Our target is a Mov34/MPN/PAD-1 family protein from Myxococcus: MKVDTQPLVLMHEFRQVAAYQHEAGGIMMGRHLLACDDAVIDEVTCPLPGDQRGRLTFYRDAKRHQAVIDARWARSHGTCLYLGEWHTHPEPWPTPSRVDTHDWLRRLNEVSFDGESLFFLIVGTQGVKAWEGLRHSRRIVPLPRWQPPAHAYP

We start from this 63-residue minibinder: QRLTKDNSPTEQLKNLIEALADYKKFLKEVKSPDYKASPRFKKILISQAESIIEALEEAIRRR

Modelled complex:
């Protein structure tokens, strides 16, 4: 899984570096690579009206984010795909909570998506961590060797 | 691709129209001097919002 510079810079700007900042998040969009079963994330959504945000909580509203997917899908003539979701944590090197993993398993079960996997990012104050959700086994697998592009994440 | 189960053509159009209104409102808010973000972050948000608005308008026109 690869993340382009622009979505990474956008997610980086939402980091919870101050105590007043609420959790942010959204969906990840992009495309599958034809030569391998890998993905490129080239766009993310940001918090939208209807999303519920707190210091330690982010609940994505499906309607607004779905409208963005529909618009990008139509404009790309069907090449733009939902690939997963991102959110922020206030700690430097993030780990998923029980709520996070439960929500990710619900996405694997409830969302209609293409391919074998969804991807999940947690953006901490000093690093970004990635997980893969497997369609058939319904398992959440960490991607411990995955790193964002170095020039896009200081 | 569907984040929810119920996504009829009528519901899809309603969601596009509501999202467009929300993004236009958000764009006004980000451009306001009272919006608390760095100039760099504002530029990124404005650019994204304008791109999404264009895509939403096009999707609505195609319906």
């Amino acid at each position: 899984m690869k993340v382009d510079t622009q979505p990474l810079v956008l997610m980086h700007e939402f980091r919870q570096v101050a105590a007043y900042q609420h959790e942010a998040g959204g969906i990840m969009m992009g495309r599958h690579l034809l030569a391998c079963d890998d993905a490129v994330i080239d766009e993310v959504t940001c918090p939208l009206p209807g999303d519920q945000r707190g210091r330690l909580t982010f609940y994505r509203d499906a309607k607004r984010h779905q409208a963005v997917i529909d618009a990008r899908w139509a404009r790309s003539h069907g090449t733009c795909l939902y690939l997963g979701e991102w959110h922020t944590h206030p700690e430097p090197w993030p780990t998923p909570s029980r709520v996070d993993t439960h929500d990710w398993l619900r996405r694997l079960n409830e969302v209609s998506f293409d391919g074998e996997s969804l991807f999940f990012l947690i953006v901490g104050t000093q690093g970004v961590k990635a997980w893969e959700g497997l369609r058939h086994s319904r398992r959440i697998v960490p991607l411990p060797r995955w790193q964002p592009p170095a020039h896009a994440y200081p | 691709q569907r984040l929810t189960k119920d996504n009829s053509p009528t519901e899809q159009l309603k969601n596009l129209i509501e999202a467009l209104a929300d993004y236009k409102k958000f764009l006004k808010e980000v451009k306001s001097p009272d919006y608390k973000a760095s100039p760099r972050f504002k530029k990124i948000l404005i650019s994204q919002a304008e791109s999404i608005i264009e895509a939403l308008e096009e999707a609505i026109r195609r319906r």

The site centres on a target helix running from about Ala62 to Arg75, with small alanines set among charged side chains. The binder lays two helices across this region, reaching target Leu10, Glu13 and Phe14, while its N-terminal tail extends toward target Tyr82 and Ser112. Every structure and binding change here is a computational prediction, and none is an experimental observation.

## Variant 1: E11K

Binder Glu11, in the first helix, only grazes target Lys63. With E11K in place, predicted binding stays about level. The lysine finds no stable partner, which suggests that charge matters little at this peripheral position. The starting design remains the current lead.

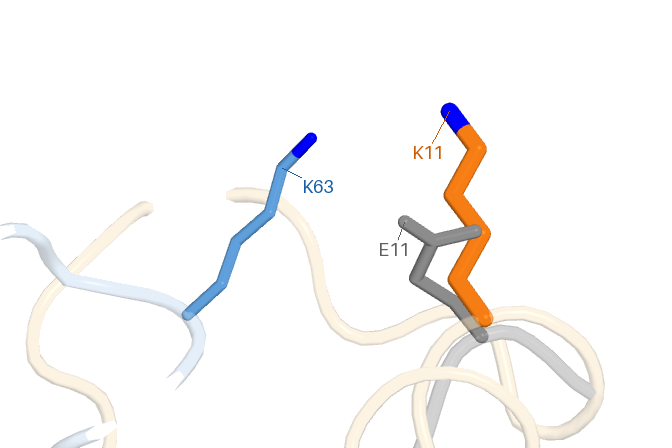
E11K near target Lys63, with the old side chain gray, the new one orange and target residues blue. The close-ups each come from a single predicted structure, whose polar contacts are dashed; the discussion ignores those that don't recur across predictions.

## Variant 2: A19Q+R62S

Binder Ala19 sits just off target Arg64 and Ala67, and binder Arg62 hydrogen-bonds to the backbone of target Ala74. Under A19Q+R62S, the predicted affinity moves downward, and we discard the pair. The model cannot place this binder reliably, so crowding by glutamine and the loss of arginine's bond are only possible explanations.

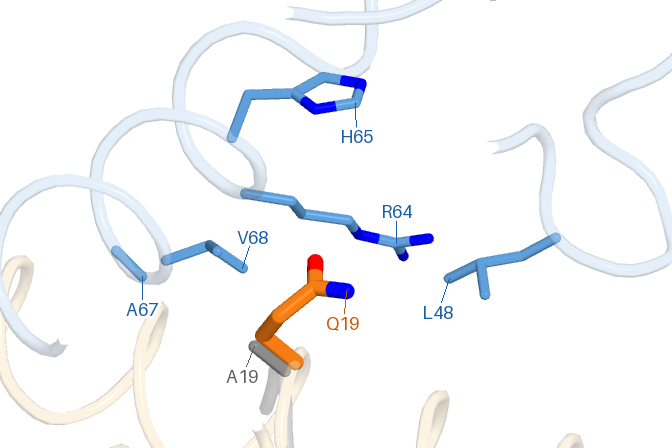
A19Q with target Arg64, Ala67 and Val68.

## Variant 3: L3A+F41A

In the tail, Leu3 nestles among target His65, Gln66, Ile69, Tyr82 and Val111. In the second helix, Phe41 rests on target Glu13 and Phe14. Following L3A+F41A, the binder is predicted to bind about as strongly as before, so the lead stands.

Ala3 keeps target Ile69 and Tyr82 and forms a backbone hydrogen bond with target Ser112, while Ala41 keeps only target Glu13. New contacts, including binder Arg2 against target Trp73, may compensate for the smaller side chains.

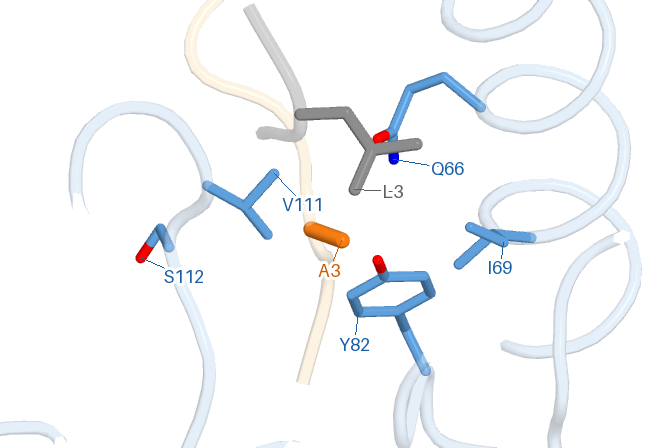
L3A with target Ile69, Tyr82 and Ser112, the old binder overlaid on the new pose.

## Variant 4: L16M+I44L

Binder Leu16 lies against target Ala67, and binder Ile44 against target Leu10. The predicted consequence of L16M+I44L for complex formation is a gain, and this becomes the current lead.

Met16 now reaches target Asp70, while Leu44 only skims target Val9, Leu10 and Glu13. The binder's tail also picks up target Lys63 and Gln66. Flexible methionine may fit the helix surface better, but we cannot divide the credit between the mutations.

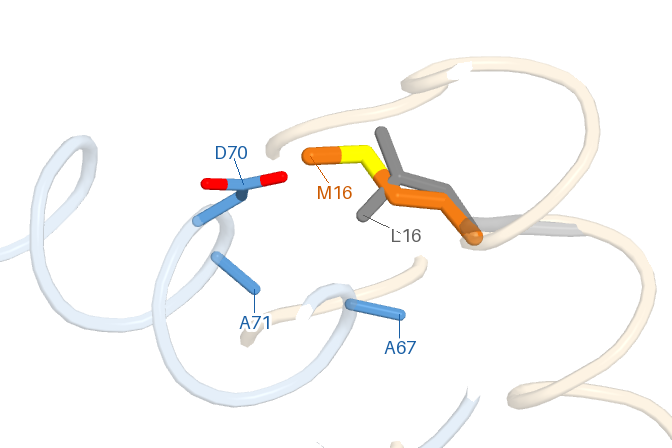
L16M with target Ala67, Asp70 and Ala71.

## Variant 5: L3Q+F41V

We return to binder Leu3, in its niche by target Ile69 and Tyr82, and binder Phe41, over target Glu13 and Phe14. The computed binding call for L3Q+F41V is a loss, and the lead is unchanged.

Gln3 holds only target Ile69, Val41 misses target Phe14, and binder Gln1 loses its hydrogen bonds to the target. Since alanines were tolerated at both positions, lost bulk is an incomplete explanation. A polar amide may suit this largely hydrophobic niche poorly.

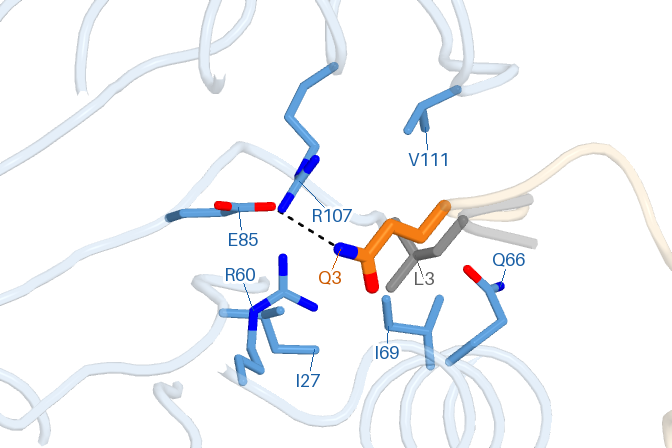
L3Q with target Gln66, Ile69 and Val111.

## Variant 6: T4V

Binder Thr4 touches target Ala62 and Lys63, and its backbone hydrogen-bonds to target Gln66. Benchmarked against the current lead, T4V ranks higher for predicted binding, and we carry it forward.

Valine rests against all these residues, though the hydrogen bond is gone. This single mutation trades a hydroxyl for a methyl on a similar shape. The likely benefit is nonpolar contact with the alanine and the carbon stems of lysine and glutamine.

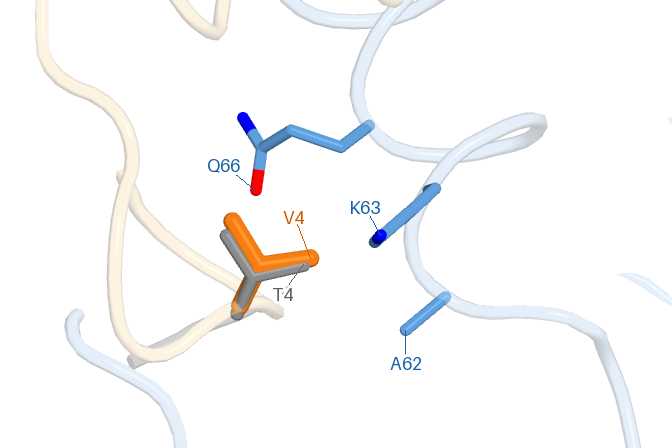
T4V with target Ala62, Lys63 and Gln66.

## Variant 7: E54D+L56K

In the second helix, Glu54 forms a salt bridge with target Arg75, and Leu56 covers target Ala67 and Ala71. With E54D+L56K in place, predicted binding falls sharply, so neither mutation stays. No dependable pose emerges. Plausibly, lysine puts a charge on a nonpolar patch while the shorter aspartate struggles to reach the arginine.

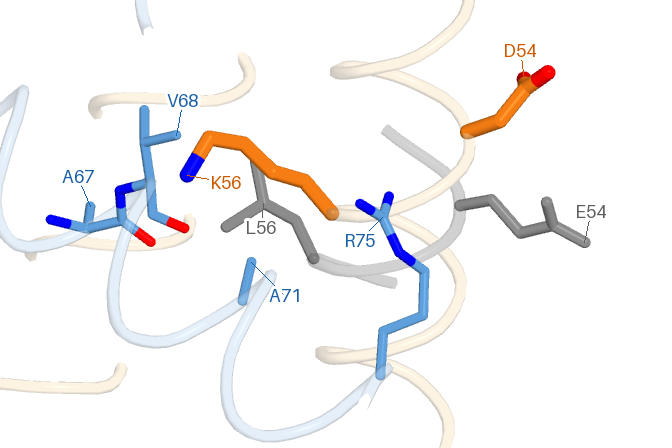
E54D+L56K with target Ala67, Ala71 and Arg75.

## Variant 8: Q48W

Binder Gln48 touches target Leu10 and hydrogen-bonds to the backbone of target Val44. Under Q48W, the predicted affinity hardly moves, and the lead keeps glutamine.

Tryptophan preserves both interactions and spreads onto target Thr45, Cys46 and Leu48. So a larger footprint need not improve a design. Perhaps the backbone bond is what counts here.

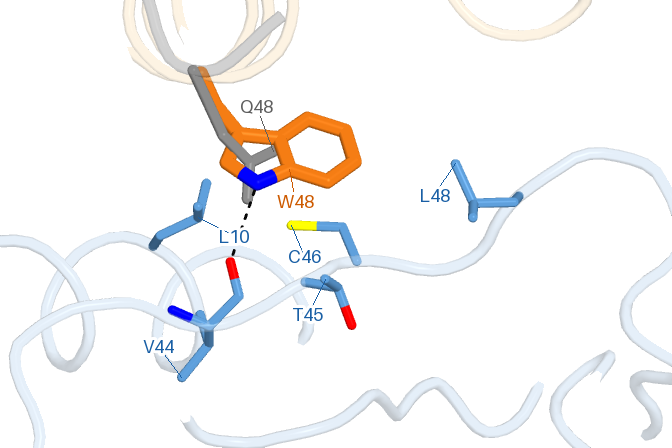
Q48W with target Leu10, Val44, Thr45, Cys46 and Leu48.

## Variant 9: Q12E+E58D

Binder Gln12 lies against target Asp70, and binder Glu58 pairs with target Arg75. Following Q12E+E58D, the binder is expected to bind more weakly, and we drop both mutations.

Asp58 keeps the salt bridge, but Glu12 brings a negative charge close to target Asp70, and the tail loses some contact with target Gln66. Repulsion is the natural suspect, although Q12E is not tested alone.

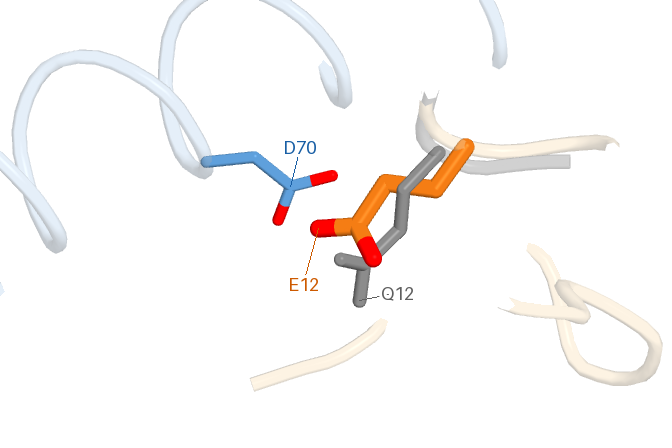
Q12E beside target Asp70.

## Variant 10: E18Q+L56M

Binder Glu18 makes a salt bridge with target Arg64, while binder Leu56 sits over target Ala67 and Ala71. For E18Q+L56M, the modelled effect on complex formation is a loss, leaving the lead as it is.

Neutral Gln18 scarcely reaches the arginine. Met56 shifts from target Ala71 toward Val68, and binder Asn7 and Gln12 lose target Asp70. Either the missing charge pair or the altered packing could be responsible.

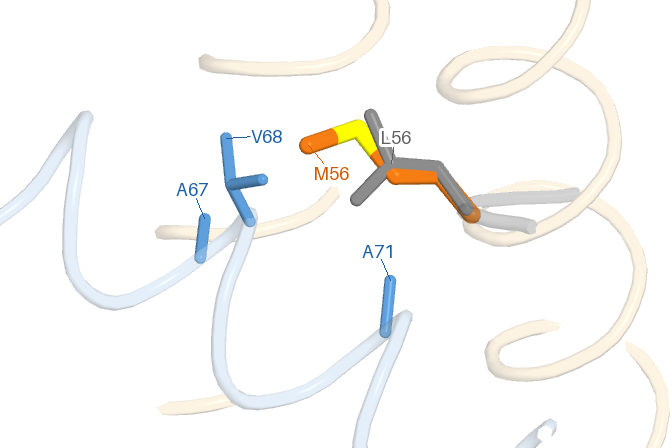
L56M with target Ala67, Val68 and Ala71.

## Variant 11: F41L+L44T

Binder Phe41 and Leu44 lie a helical turn apart, the first on target Glu13 and Phe14, the second on target Leu10. The predicted verdict on F41L+L44T is a large loss, and the pair is set aside.

Both new residues keep the same partners, so the contacts do not explain the drop. Threonine is more polar and less suited to helices than leucine, which might matter.

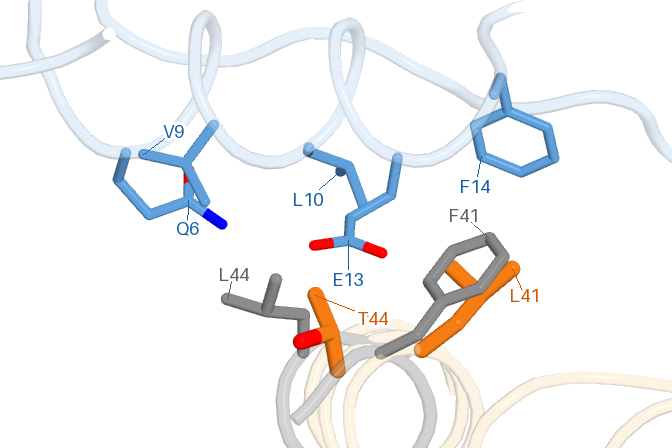
F41L+L44T with target Leu10, Glu13 and Phe14.

## Variant 12: V4S+F41S

Binder Val4 lies on target Ala62, Lys63 and Gln66, and binder Phe41 on target Glu13 and Phe14. Against the current lead, V4S+F41S ranks far lower for predicted binding and goes no further.

Ser4 retains just a faint contact with target Ala62. Ser41 hydrogen-bonds to target Glu13 but leaves Phe14. Losing nonpolar contact at position 4 fits the lesson of T4V, though either serine may contribute.

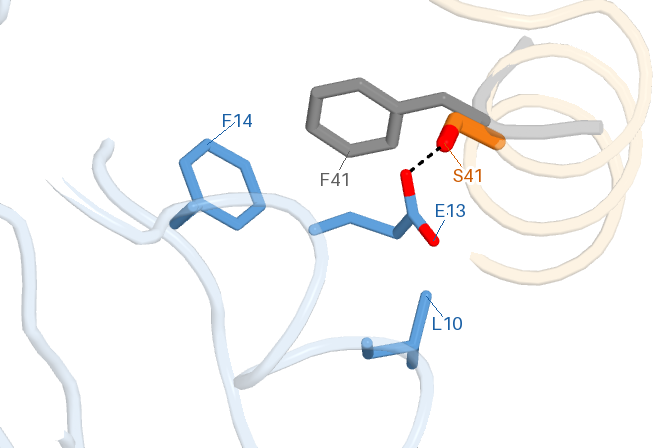
F41S with target Leu10, Glu13 and Phe14.

## Variant 13: S38T+A55M

Binder Ser38, in the loop between the helices, brushes target Glu13, and binder Ala55 lightly meets target Ala71, Arg72 and Arg75. With S38T+A55M in place, computed binding stays roughly level, and we keep the lead.

Thr38 remains marginal. Met55 engages its neighbours more fully, but binder Ser51, Ile52 and Glu54 each give up a target contact. The gains and losses may simply cancel.

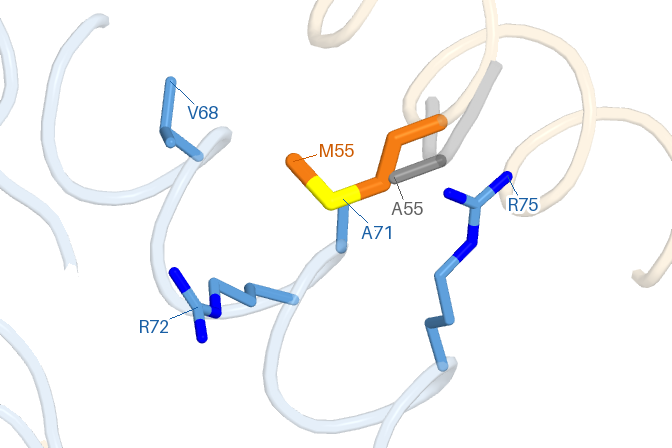
A55M with target Ala71, Arg72 and Arg75.

## Variant 14: R2A+L3G

Binder Arg2 bonds backbone to backbone with target Ser112, and binder Leu3 fills the niche around target Ile69, Tyr82 and Val111. Under R2A+L3G, the modelled affinity declines, so the lead stands.

The tail rearranges: Gly3 takes over the bond to target Ser112, Ala2 meets target Leu81, and Gln1 loses contacts. Unlike alanine, glycine leaves no side chain in the niche, and its flexibility may loosen the tail.

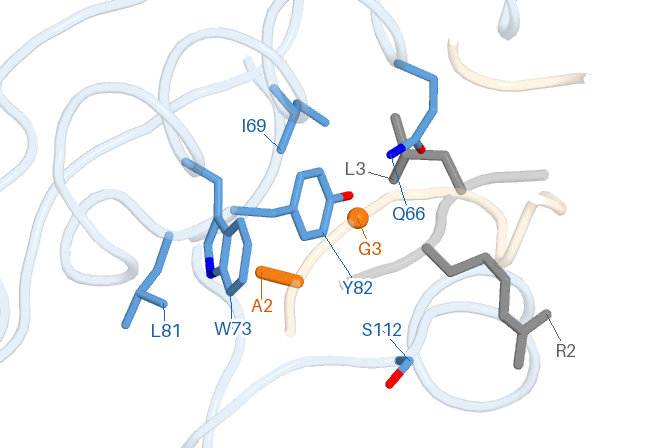
R2A+L3G with target Ile69, Leu81, Tyr82 and Ser112, the old binder overlaid on the new pose.

## Variant 15: R2G+Q48N

Binder Arg2 and Gln48 hydrogen-bond to the target backbone, at Ser112 and Val44 respectively, and Gln48 also touches target Leu10. Following R2G+Q48N, the binder is predicted to bind more strongly, and this becomes the current lead.

All these interactions survive, so the backbone bond at position 2 needs no arginine. Elsewhere, binder Met16 gains target Ala67 and Ala71, and binder Tyr23 gains target Arg64, while a few contacts lapse. The binder may seat better, but neither mutation can be credited separately.

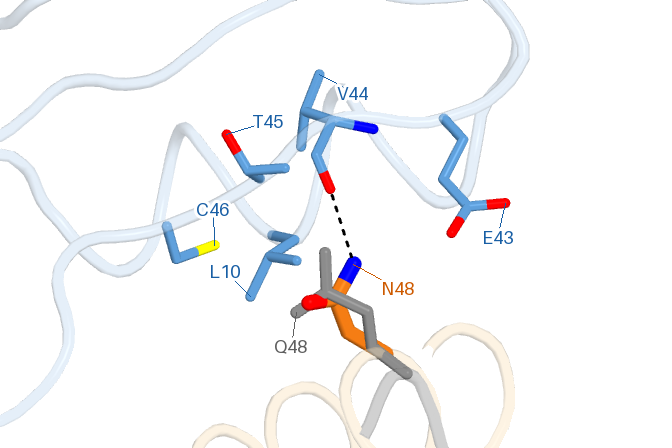
Q48N with target Leu10 and Val44.

## Variant 16: V4R+R62F

Binder Val4 covers target Ala62, Lys63 and Gln66, while binder Arg62 only skirts target Ala74, Arg75 and His77. The expected consequence of V4R+R62F for complex formation is a large loss, and we keep neither mutation.

Arg4 offers only a backbone hydrogen bond to target Gln66, and Phe62 finds no lasting partner. Binder Leu3 also loses target Ile69. A long, charged residue at position 4 may unseat the tail.

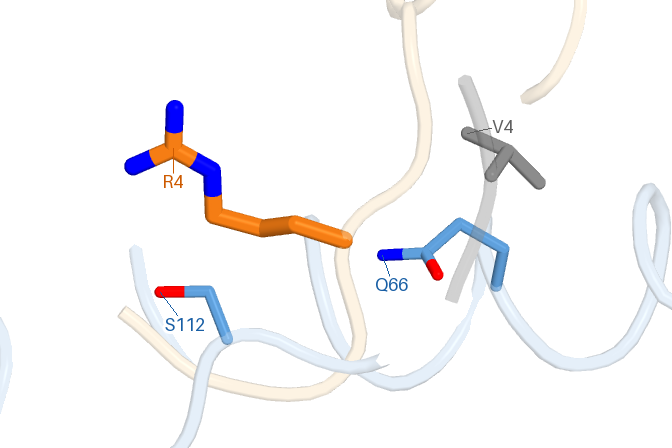
V4R with target Gln66 and Ser112, the old binder overlaid on the new pose.

## Variant 17: E29L+L56Y

Binder Glu29 is at the fringe of target Pro49, and binder Leu56 rests on target Ala67 and Ala71. The computed call for E29L+L56Y is a steep loss in binding, so the lead is unchanged.

Leu29 stays peripheral. Tyr56 adds contact and a hydrogen bond with target Val68, but binder Met16 loses target Ala67 and binder Arg40 loses its salt bridge to target Glu13. The ring may be too bulky, disturbing the surrounding fit.

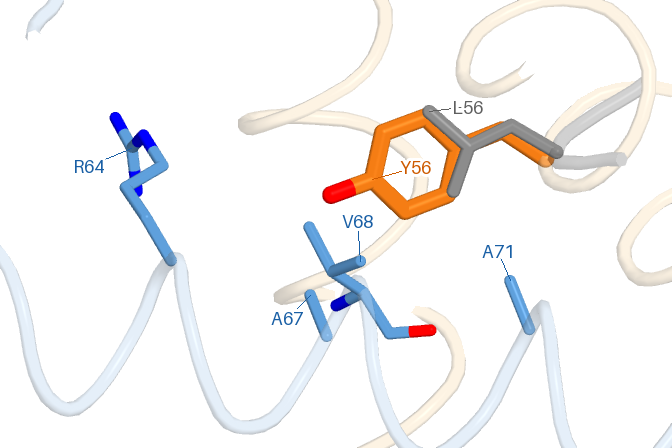
L56Y with target Ala67, Val68 and Ala71.

## Variant 18: S47K

Binder Ser47, in the second helix, makes slight contact with target Gln6. Compared with the current lead, S47K ranks lower for predicted binding and is not kept.

Lysine lies more fully against target Gln6, while target Arg64 trades contact with binder Tyr23 for a salt bridge with binder Asp22. These changes offer no clear reason for the loss.

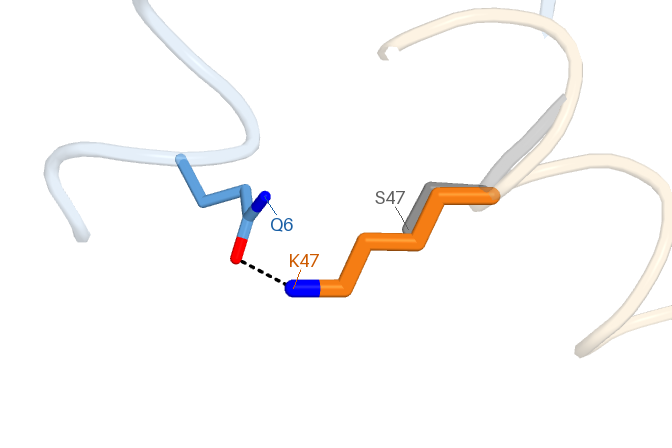
S47K beside target Gln6.

## What this target wants

The best design overall is variant 15, which carries R2G, T4V, L16M, I44L and Q48N: QGLVKDNSPTEQLKNMIEALADYKKFLKEVKSPDYKASPRFKKLLISNAESIIEALEEAIRRR

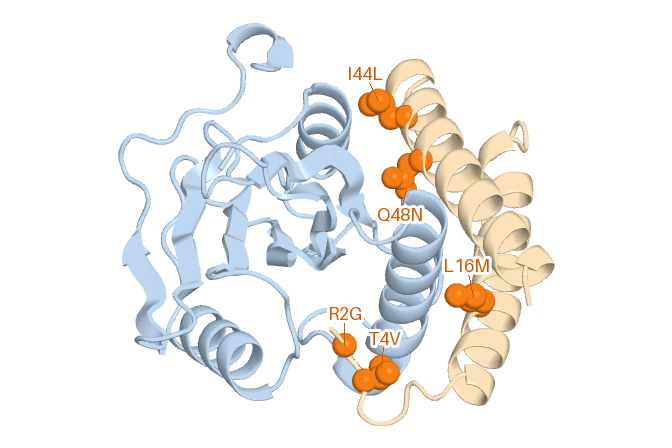
The whole final complex, with the target pale blue, the binder pale orange and side chains that differ from the start as orange spheres.

This design ranks far above the start for predicted binding, and its interface is modelled with confidence.

The predictions favor a tail held by backbone hydrogen bonds and nonpolar side chains. Valine at binder position 4 has the clearest support. Leucine at 3 fills the niche by target Ile69 and Tyr82, with alanine tolerated in one pairing, and glycine suffices at 2.

Over target Ala67 and Ala71, they favor methionine at binder position 16 and leucine at 56. Every replacement of Leu56 accompanies a predicted loss, though always with a second mutation. Binder Phe41 and Leu44 cover target Phe14 and Leu10, and Asn48 bonds to the backbone of target Val44. Around this core, the favored design keeps acids at 54 and 58 for target Arg75, an arginine at 40 for target Glu13, and a neutral residue at 12.

The predictions argue against polar or charged residues at the nonpolar anchors, an acid facing target Asp70, and lysine at binder position 47. They also give little reason to add bulk for its own sake, since larger side chains repeatedly make more contact without improving predicted binding.